Substitutions in an Antibody Fv Against an Archaeal Lipoate–Protein Ligase

The surface that the binder covers is built from helix, strand and loop. Small alanines make shallow greasy ground, a few larger hydrophobic side chains stand among them, and acidic residues are scattered throughout. The target is a lipoate–protein ligase from Archaea, and the chain shown may be only one domain of it. The binder is an antibody Fv, with a heavy chain (HC) and a light chain (LC). Every structure and every binding outcome described here is computed, not measured.

Target sequence: MTRSGSVKVPDGKLVEVTLTGDERIESARVTGDFFLEPPEARAELEAALEGKPLDVDREALVEAIEAVDAQFIGFDADHLAEATMEAIA
Starting binder, HC then LC: VH: QVQLQQSGPELVRPGVSVKISCKGSGYTFTIPSMHWVKQSHAKSLEWIGVFYLFTGVTNYNQKFKGRATMTVDKSSSTAYMELARLTSEDSAIYYCARVVVLSPARRGLVYWGQGTSVTVSS VL: DIVLTQSPASLAVSLGQRATISCRASESVSLFGFNFLNWFQQKPGQPPKLLISAASHRVSGVPARFIGSGSGTDFSLNIHPVEEDDTAMYFCQQDVGQTFTFGGGTKLEIK

Predicted structure:
């Protein structure tokens, strides 16, 4: 079953998460009109969400997202964590 | 306290390979990447590439692609970089380095190993 | 690859004066108002130490006398007043391209 969530960042960027899984996030896709540098980091960001239990708390998501080796342009870890929590709910 | 400890100096003949280790301590080995950098006799710095720990994906400087191989052993918290078919131009100090989050849009190579000297002599 | 050209290759500066190091990129390292240009200091026998990220943001513990500036393709590191401890190599580095690149380095000596 596909779940989704989104956050509109103040001043204009959209962050979307689409995920699957019953007890854990089995796959995650992060999309939107933000940028990541370098582009290869999108897969790292998605992998940081994958494997998390569906009852993960927000702080654990923020910590995992912040560990990704990338420059986040137009969003931050809190925005992505919020979109992820919405998708899980 | 984060530390990166590299293997010791190598003196090798042309045409062989060298494998350099970089052992992390003072943190869990869940920080998602390890970078490698070459410093030649002219003191110039060249980025070799990055190993991303979550996916295992590598991105190499084209100059080193096909000769450099980066791997990680998660159980020992050790990253490796192997450089094949060495020539005298590969004589250099090789560093491992790790990123620290400074802000959402800023990350930097803050933690560096002590360097591994490689000398290729005929 | 983005080529970073530093100048001068070396300079000697009197204690207390100003040292200015330039870094020019072969193409812009700015994106959406962010400058992906970093500065490193390296003393003999030591690995590089990150001083400044994003052109102008000092890393924690770096003295205020280190001032980075610039945008696009033209950047500078100013050290004022210069102290004896500043004798080192200085490198610029970009992290906007697919491949990180470094400038050729500038040797700073204190007279």
């Amino acid at each position: 079953m596909t779940r989704s969530g989104s956050v509109k960042v103040p001043d204009g960027k959209l962050v979307e998460v689409t995920l699957t899984g019953d007890e854990r996030i089995e796959s995650a896709r992060v999309t939107g009109d933000f940028f990541l540098e370098p582009p290869e980091a999108r897969a790292e960001l998605e992998a940081a969400l994958e494997g998390k239990p569906l009852d993960v708390d927000r702080e654990a998501l923020v910590e995992a997202i912040e560990a990704v080796d990338a420059q986040f342009i137009g969003f931050d870890a809190d925005h992505l964590a919020e979109a992820t929590m919405e998708a899980i709910a | 306290q984060v530390q990166l400890q590299q293997s010791g100096p190598e003196l090798v003949r042309p045409g062989v390979s060298v494998k350099i280790s970089c052992k992390g301590s003072g943190y869990t080995f869940t920080i998602p990447s390890m970078h490698w950098v070459k410093q030649s006799h002219a003191k110039s710095l060249e980025w070799i590439g990055v190993f991303y720990l979550f996916t295992g994906v590598t991105n190499y400087n084209q100059k080193f692609k096909g000769r450099a191989t980066m791997t990680v052993d998660k159980s020992s918290s050790t990253a490796y970089m192997e450089l094949a078919r060495l020539t005298s131009e590969d004589s250099a100090i090789y560093y491992c380095a790790r990123v620290v989050v400074l802000s959402p849009a800023r990350r930097g190579l803050v933690y560096w190993g002590q360097g591994t000297s490689v000398t290729v002599s005929s | 690859d983005i080529v970073l050209t530093q100048s001068p290759a070396s300079l000697a500066v009197s204690l207390g004066q100003r040292a200015t190091i330039s870094c020019r990129a072969s193409e812009s390292v700015s994106l959406f108002g962010f400058n992906f240009l970093n500065w490193f200091q390296q003393k003999p026998g030591q690995p590089p130490k990150l001083l400044i990220s994003a052109a102008s943001h000092r890393v924690s513990g770096v003295p205020a006398r280190f001032i980075g500036s610039g945008s696009g393709t033209d950047f500078s590191l100013n050290i004022h007043p210069v102290e004896e401890d500043d004798t080192a190599m200085y490198f610029c580095q970009q992290d906007v391209g697919q491949t990180f690149t470094f400038g050729g380095g500038t040797k700073l000596e204190i007279k």

Residues are numbered sequentially along each chain, not by an antibody scheme. In the starting model, HC Phe54 lies over target Glu44, Ala47 and Ala48 on a helix, and HC Pro32 rests against target Ala67 and Val68. HC Ser33 and His35 hydrogen-bond to target Asp69 in a loop. The third HC loop runs past target Phe72, Ala70 and Asp76, while LC Phe32, Phe34 and Phe36 cover the strand residues Ile73 and Gln71. Each round places one or two substitutions in the current lead, which at first is this starting design.

The first round pairs HC p.Tyr52Ala with LC p.Asp95Thr, and the predicted affinity the pair confers trails that of the current lead. HC Tyr52 lies against target Glu44 and Asp69, whereas Ala52 only grazes Glu44. LC Asp95 has a marginal contact with target Gln71, and Thr95 an equally marginal one with Glu37. HC Ser33 also loses its hydrogen bond to Asp69. Loss of the broad tyrosine ring is a likely contributor, though the two changes are not separated. The lead is unchanged.

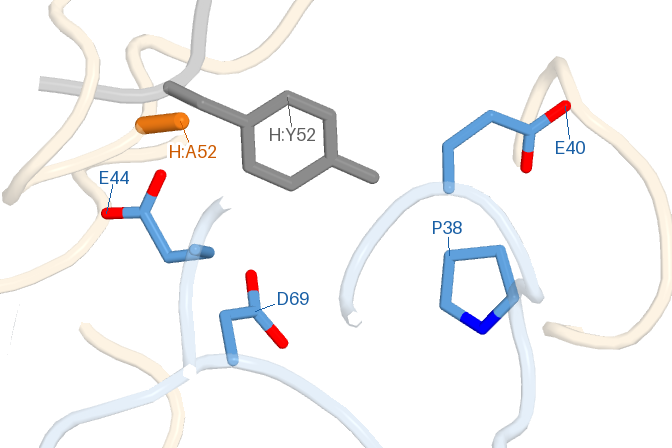
HC p.Tyr52Ala, with the old side chain in gray, the new one in orange and target residues Pro38, Glu40, Glu44 and Asp69 in blue. In every panel, a dashed line is a polar contact in that particular model; the text counts only contacts that most of the models share.

The next round places LC p.Phe36Tyr in the lead, and it seems strongly unfavorable to predicted binding. Phe36 rests on target Gln71. The model finds no reliable placement for the tyrosine variant, so there are no new contacts to compare, and the old one does not explain so large a drop. The starting design remains the lead.

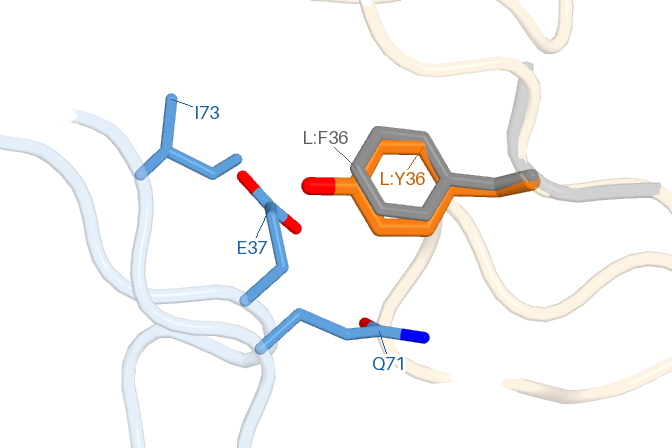
LC p.Phe36Tyr, with the variant laid onto the earlier design's pose, near target Glu37, Gln71 and Ile73.

Swap in HC p.Arg107Ser and the binder ends up, by prediction, weaker. Arg107 lies along target Ala70; Ser107 instead touches target Phe35, and the whole binder adopts a different pose. The short serine probably cannot cover what the long arginine covers, but the change of pose makes a residue-by-residue comparison uncertain. The substitution is not kept.

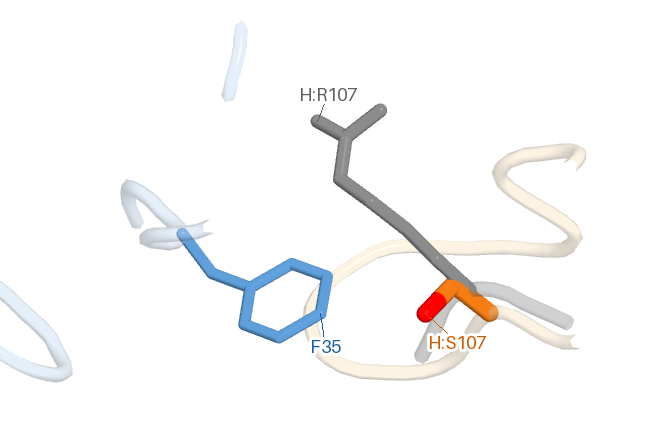
HC p.Arg107Ser, with the old binder laid onto the new pose, near target Phe35.

HC p.Ser33Tyr and HC p.Phe54Lys enter together, and the affinity they are predicted to confer falls far below that of the current lead. Ser33 hydrogen-bonds to target Asp69 and sits against it. Phe54 covers target Glu44, Ala47 and Ala48, and its backbone hydrogen-bonds to Glu44. Neither new residue can be placed with confidence. A charged lysine is probably a poor stand-in for an aromatic ring over alanines, but the round cannot say which substitution does the damage. Both are dropped.

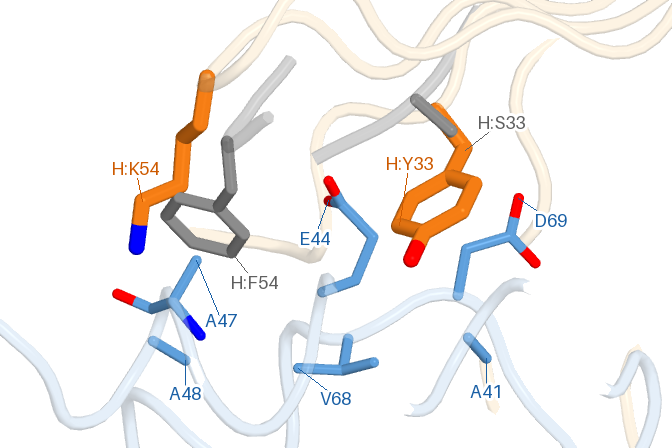
HC p.Phe54Lys and HC p.Ser33Tyr, with the variant laid onto the earlier design's pose, near target Ala41, Glu44, Ala47, Ala48, Val68 and Asp69.

It seems that HC p.Ser103Gly, when placed in the current lead, is favorable to predicted binding. Ser103 has no lasting contact with the target, and Gly103 merely grazes Asp76. The differences lie nearby: the backbone of HC Val101 now pairs with that of target Glu66, Val101 reaches Phe72, and HC Pro104 reaches Phe75. In exchange, Pro104 gives up its backbone pairing with Phe72, and HC Thr55 its contact with Ala43. Glycine, having no side chain, may let the loop settle closer. Gly103 is carried forward in a new lead.

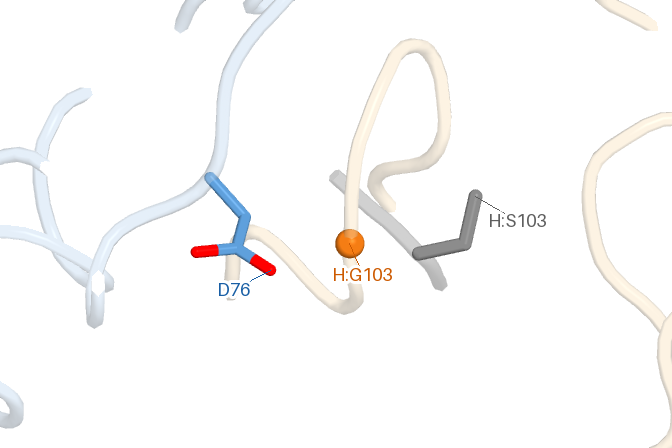
HC p.Ser103Gly beside target Asp76.

Swap in HC p.Arg106Tyr and the binder ends up much weaker in the prediction. In the current lead, the backbone of Arg106 hydrogen-bonds to target Gln71. Tyr106 has no trustworthy placement. Since the known contact comes from the backbone and not the side chain, it does not explain why this exchange should cost so much. Arg106 stays.

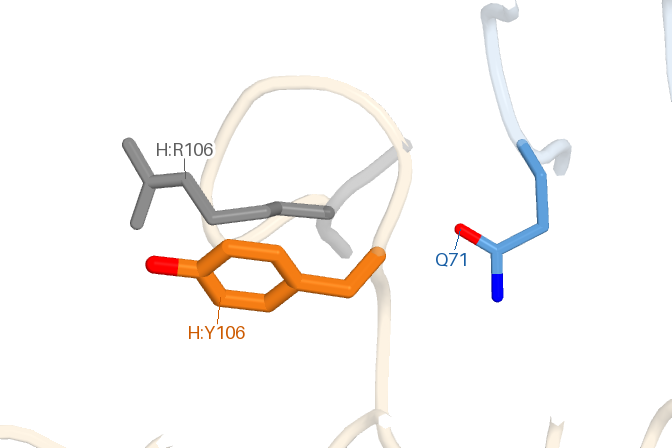
HC p.Arg106Tyr beside target Gln71.

HC p.Val101Asn and HC p.Leu102Arg arrive as a pair, and their predicted affinity exceeds that of the current lead. Asn101 keeps the backbone pairing with target Glu66 and the contacts with Glu66 and Phe72, while its side chain adds hydrogen bonds to the backbone of Glu66 and Val68. Leu102 has no steady partner; Arg102 forms a salt bridge with Glu66. An amide that can hydrogen-bond and a positive charge beside an acid plausibly both help, but their shares are unknown. Both are carried forward.

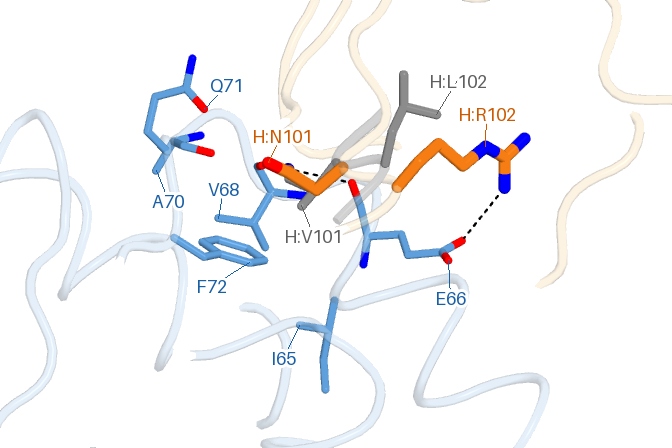
HC p.Val101Asn and HC p.Leu102Arg near target Ile65, Glu66, Val68, Ala70, Gln71 and Phe72.

It seems that HC p.Arg102Leu with HC p.Gly103Tyr, when placed in the current lead, is strongly unfavorable to predicted binding. Leu102 loses the salt bridge with target Glu66. Tyr103 gains a contact with Asp76, yet HC Val100 no longer touches Glu66, and Asn101 loses its side-chain hydrogen bond to the Glu66 backbone. Losing the charge pair probably matters, though the bulky tyrosine may matter too. Arg102 and Gly103 remain.

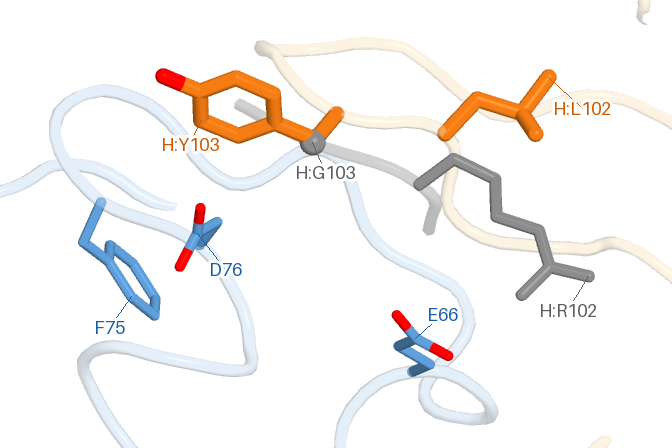
HC p.Gly103Tyr and HC p.Arg102Leu near target Glu66, Phe75 and Asp76.

Swap in HC p.Asn101Val and LC p.Phe34Ile and the binder ends up much weaker, again by prediction. Val101 retains the backbone pairing with target Glu66 and the contact with Phe72, but its side chain cannot make asparagine's hydrogen bonds to the backbone of Glu66 and Val68. LC Ile34 still rests on Ile73, as Phe34 does. The lost hydrogen bonds are the clearer suspect, not a proven one. Neither substitution is kept.

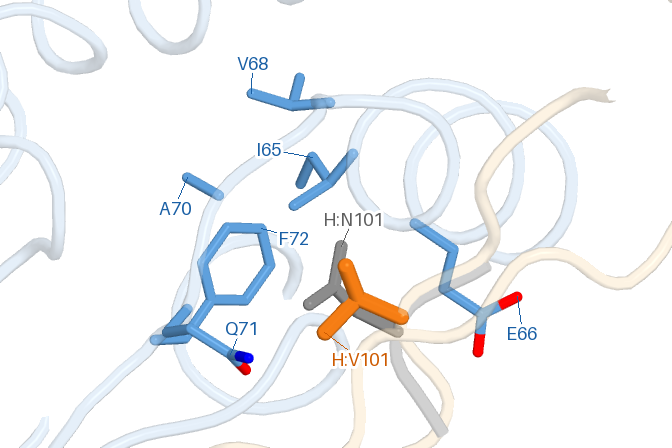
HC p.Asn101Val near target Ile65, Glu66, Val68, Ala70, Gln71 and Phe72.

With HC p.Gly26Lys and HC p.Ala105Met, the predicted affinity falls far short of that of the current lead. Gly26 grazes target Glu63, and Lys26 finds no steady contact. Met105 keeps the backbone pairing with Phe72 and adds a contact with Ile73. Meanwhile HC Val100 leaves Glu66, Pro104 leaves Phe75, and Asn101 loses a hydrogen bond to the Glu66 backbone. These losses fit a weaker design, but do not show which substitution causes them. The lead stands.

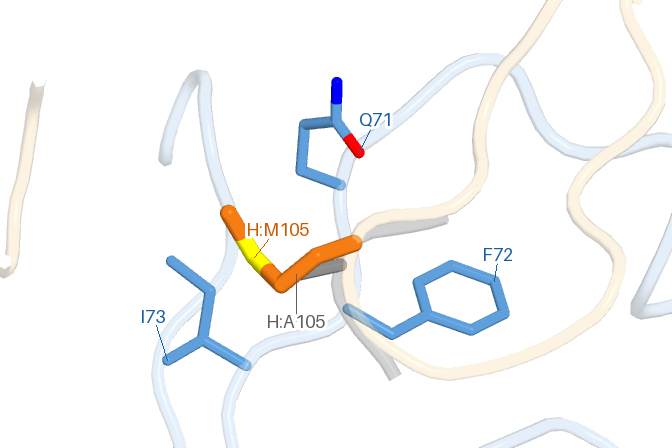
HC p.Ala105Met near target Gln71, Phe72 and Ile73.

It seems that HC p.Pro32Gly with LC p.Phe36Tyr, when placed in the current lead, is favorable to predicted binding. Pro32 rests on target Ala67; Gly32 instead offers a backbone hydrogen bond to Glu44. The pose shifts, bringing HC Ile31 against Glu44 and Ala67 and HC Phe54 against Ala43. LC Tyr36 only grazes Gln71, which Phe36 covers more fully. Removing the proline ring may make room for Ile31. LC p.Phe36Tyr fared very poorly alone in the starting design, so its part here is unclear. Both substitutions are carried forward.

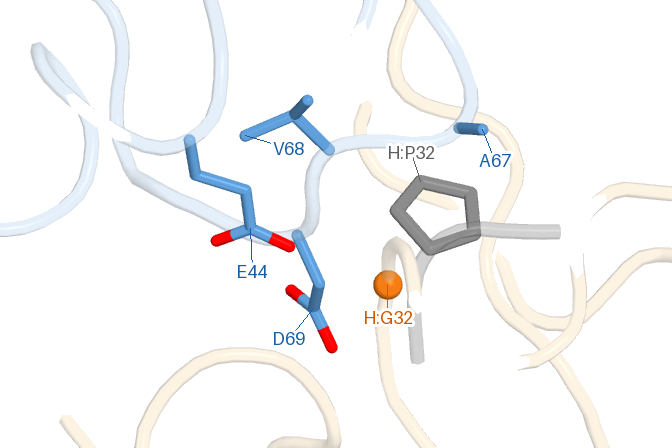
HC p.Pro32Gly near target Glu44, Ala67, Val68 and Asp69.

Swap in HC p.Tyr52Trp and LC p.Phe32Tyr and the binder ends up binding about as the current lead does, by prediction. Tyr52 lies against target Asp69, while the Trp52 side chain hydrogen-bonds to the Asp69 backbone. LC Tyr32 rests on Ile73 just as Phe32 does. HC Arg106 loses a salt bridge with Asp76, which may offset any gain. The lead is left as it is.

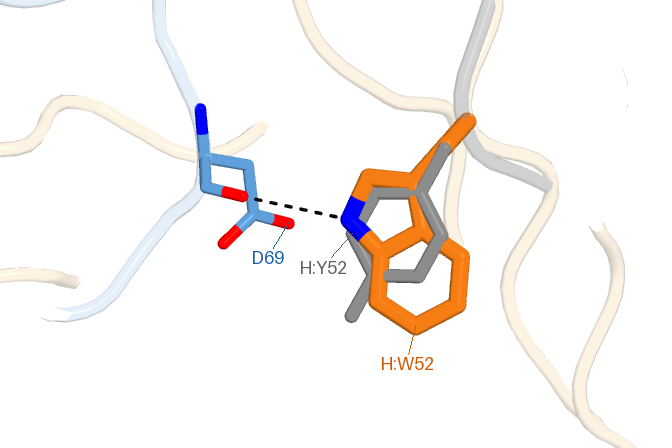
HC p.Tyr52Trp beside target Asp69.

The predicted affinity conferred by HC p.Asn101Ser roughly equals that of the current lead. Both residues keep the backbone pairing with target Glu66, side-chain hydrogen bonds to the backbone of Val68 and Ala70, and contact with Phe72. Serine gives up only the packing against Glu66. A small polar side chain therefore seems sufficient here. Asn101 stays.

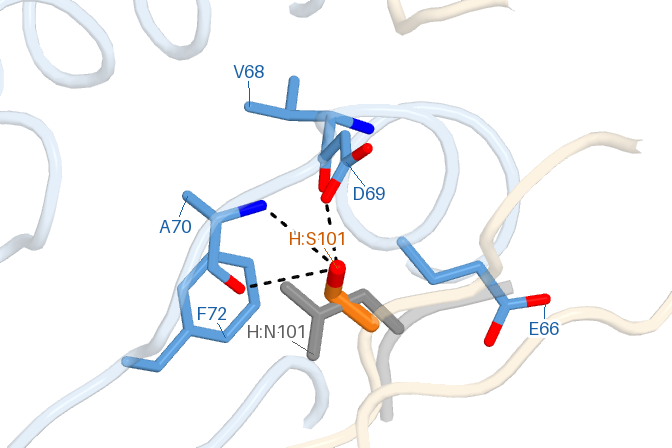
HC p.Asn101Ser near target Glu66, Val68, Asp69, Ala70 and Phe72.

It seems that HC p.Pro104Gln, when placed in the current lead, is unfavorable to predicted binding. Pro104 rests against target Asp76; the Gln104 side chain hydrogen-bonds to the backbone of Gly74 instead. The new hydrogen bond apparently does not repay the lost packing. Pro104 stays.

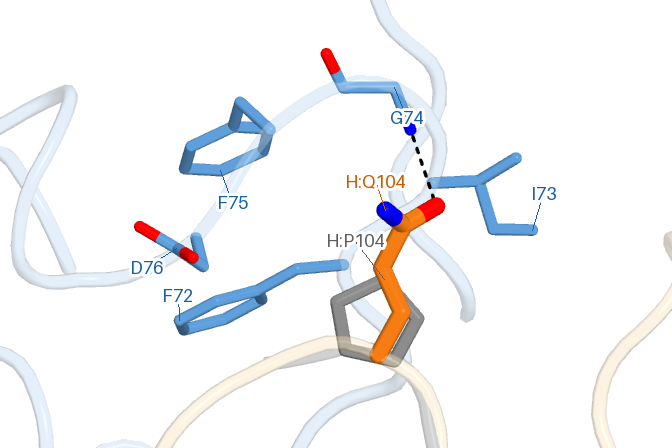
HC p.Pro104Gln near target Phe72, Ile73, Gly74, Phe75 and Asp76.

Swap in LC p.Phe32Tyr on its own and the binder ends up, in the model, binding much like the current lead. Either ring rests on target Ile73, so the added hydroxyl seems to matter little. This also suggests that HC Trp52, paired with the same change earlier, is itself close to neutral. Phe32 stays.

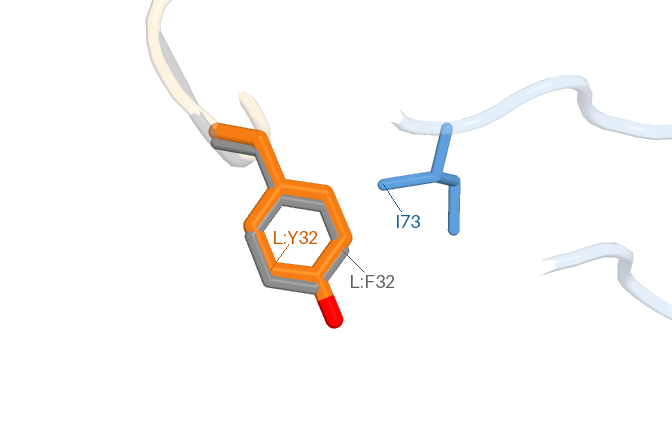
LC p.Phe32Tyr beside target Ile73.

HC p.Arg102Val and HC p.Arg107Val go in together, and the predicted affinity they confer trails far behind that of the current lead. Arg102 forms a salt bridge with target Glu66, and its backbone pairs with that of Ala77; Arg107 forms a salt bridge with Asp69. Neither valine can be placed reliably. Valine carries no charge, so both salt bridges must go, which probably accounts for part of the loss. The arginines stay.

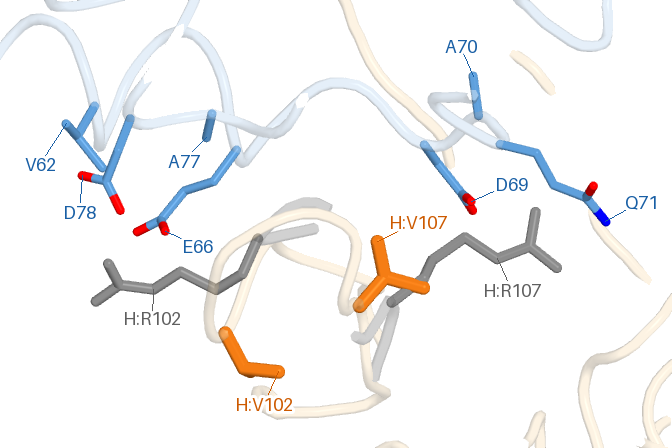
HC p.Arg102Val and HC p.Arg107Val, with the variant laid onto the earlier design's pose, near target Val62, Glu66, Asp69, Ala70, Gln71, Ala77 and Asp78.

The best design overall is thus the lead formed when HC Gly32 and LC Tyr36 joined HC Asn101, Arg102 and Gly103. Its predicted binding is far better than that of the starting design.

Final binder, HC then LC: VH: QVQLQQSGPELVRPGVSVKISCKGSGYTFTIGSMHWVKQSHAKSLEWIGVFYLFTGVTNYNQKFKGRATMTVDKSSSTAYMELARLTSEDSAIYYCARVVNRGPARRGLVYWGQGTSVTVSS VL: DIVLTQSPASLAVSLGQRATISCRASESVSLFGFNYLNWFQQKPGQPPKLLISAASHRVSGVPARFIGSGSGTDFSLNIHPVEEDDTAMYFCQQDVGQTFTFGGGTKLEIK

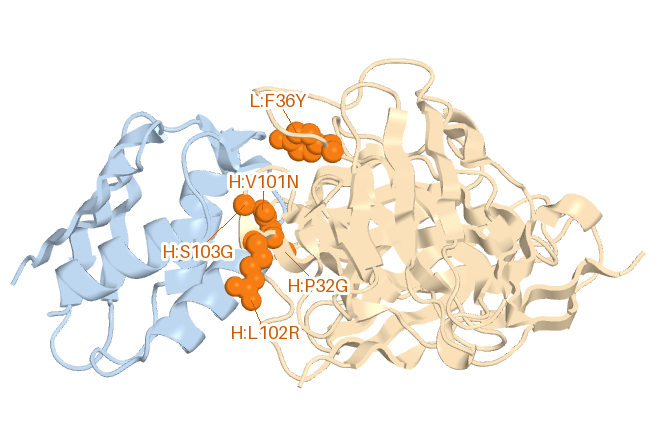
The whole final complex, with the target in pale blue, the binder in pale orange and the side chains that differ from the start as orange spheres.

What the predictions favor is a third HC loop that answers the target's acids and exposed backbone. Position 101 wants a small polar side chain: asparagine and serine do about equally well, while valine appears only in weaker designs. Position 102 favors arginine opposite target Glu66, although leucine and valine were each tried there alongside another change. Arg107, near Asp69, is better kept than cut to serine, and Arg106 better kept than made tyrosine, for reasons the contacts leave open. Glycine suits position 103 better than serine, and proline suits 104 better than glutamine.

Around the target's alanines, HC Ile31 and Phe54 supply the greasy cover, with Gly32 between Ile31 and Ser33. Lysine at 54 is best avoided, though it was tested only together with tyrosine at 33. Position 52 favors an aromatic residue, tyrosine or tryptophan, over alanine, again with some doubt from paired changes. On the light chain, position 32 accepts phenylalanine or tyrosine against Ile73, while the value of tyrosine at 36 seems to depend on the rest of the design. The broader advice is to match arginines to the acids, keep hydrophobic side chains over the alanines, and be wary of adding bulk or removing charge in the third HC loop. A new contact alone does not promise a better design.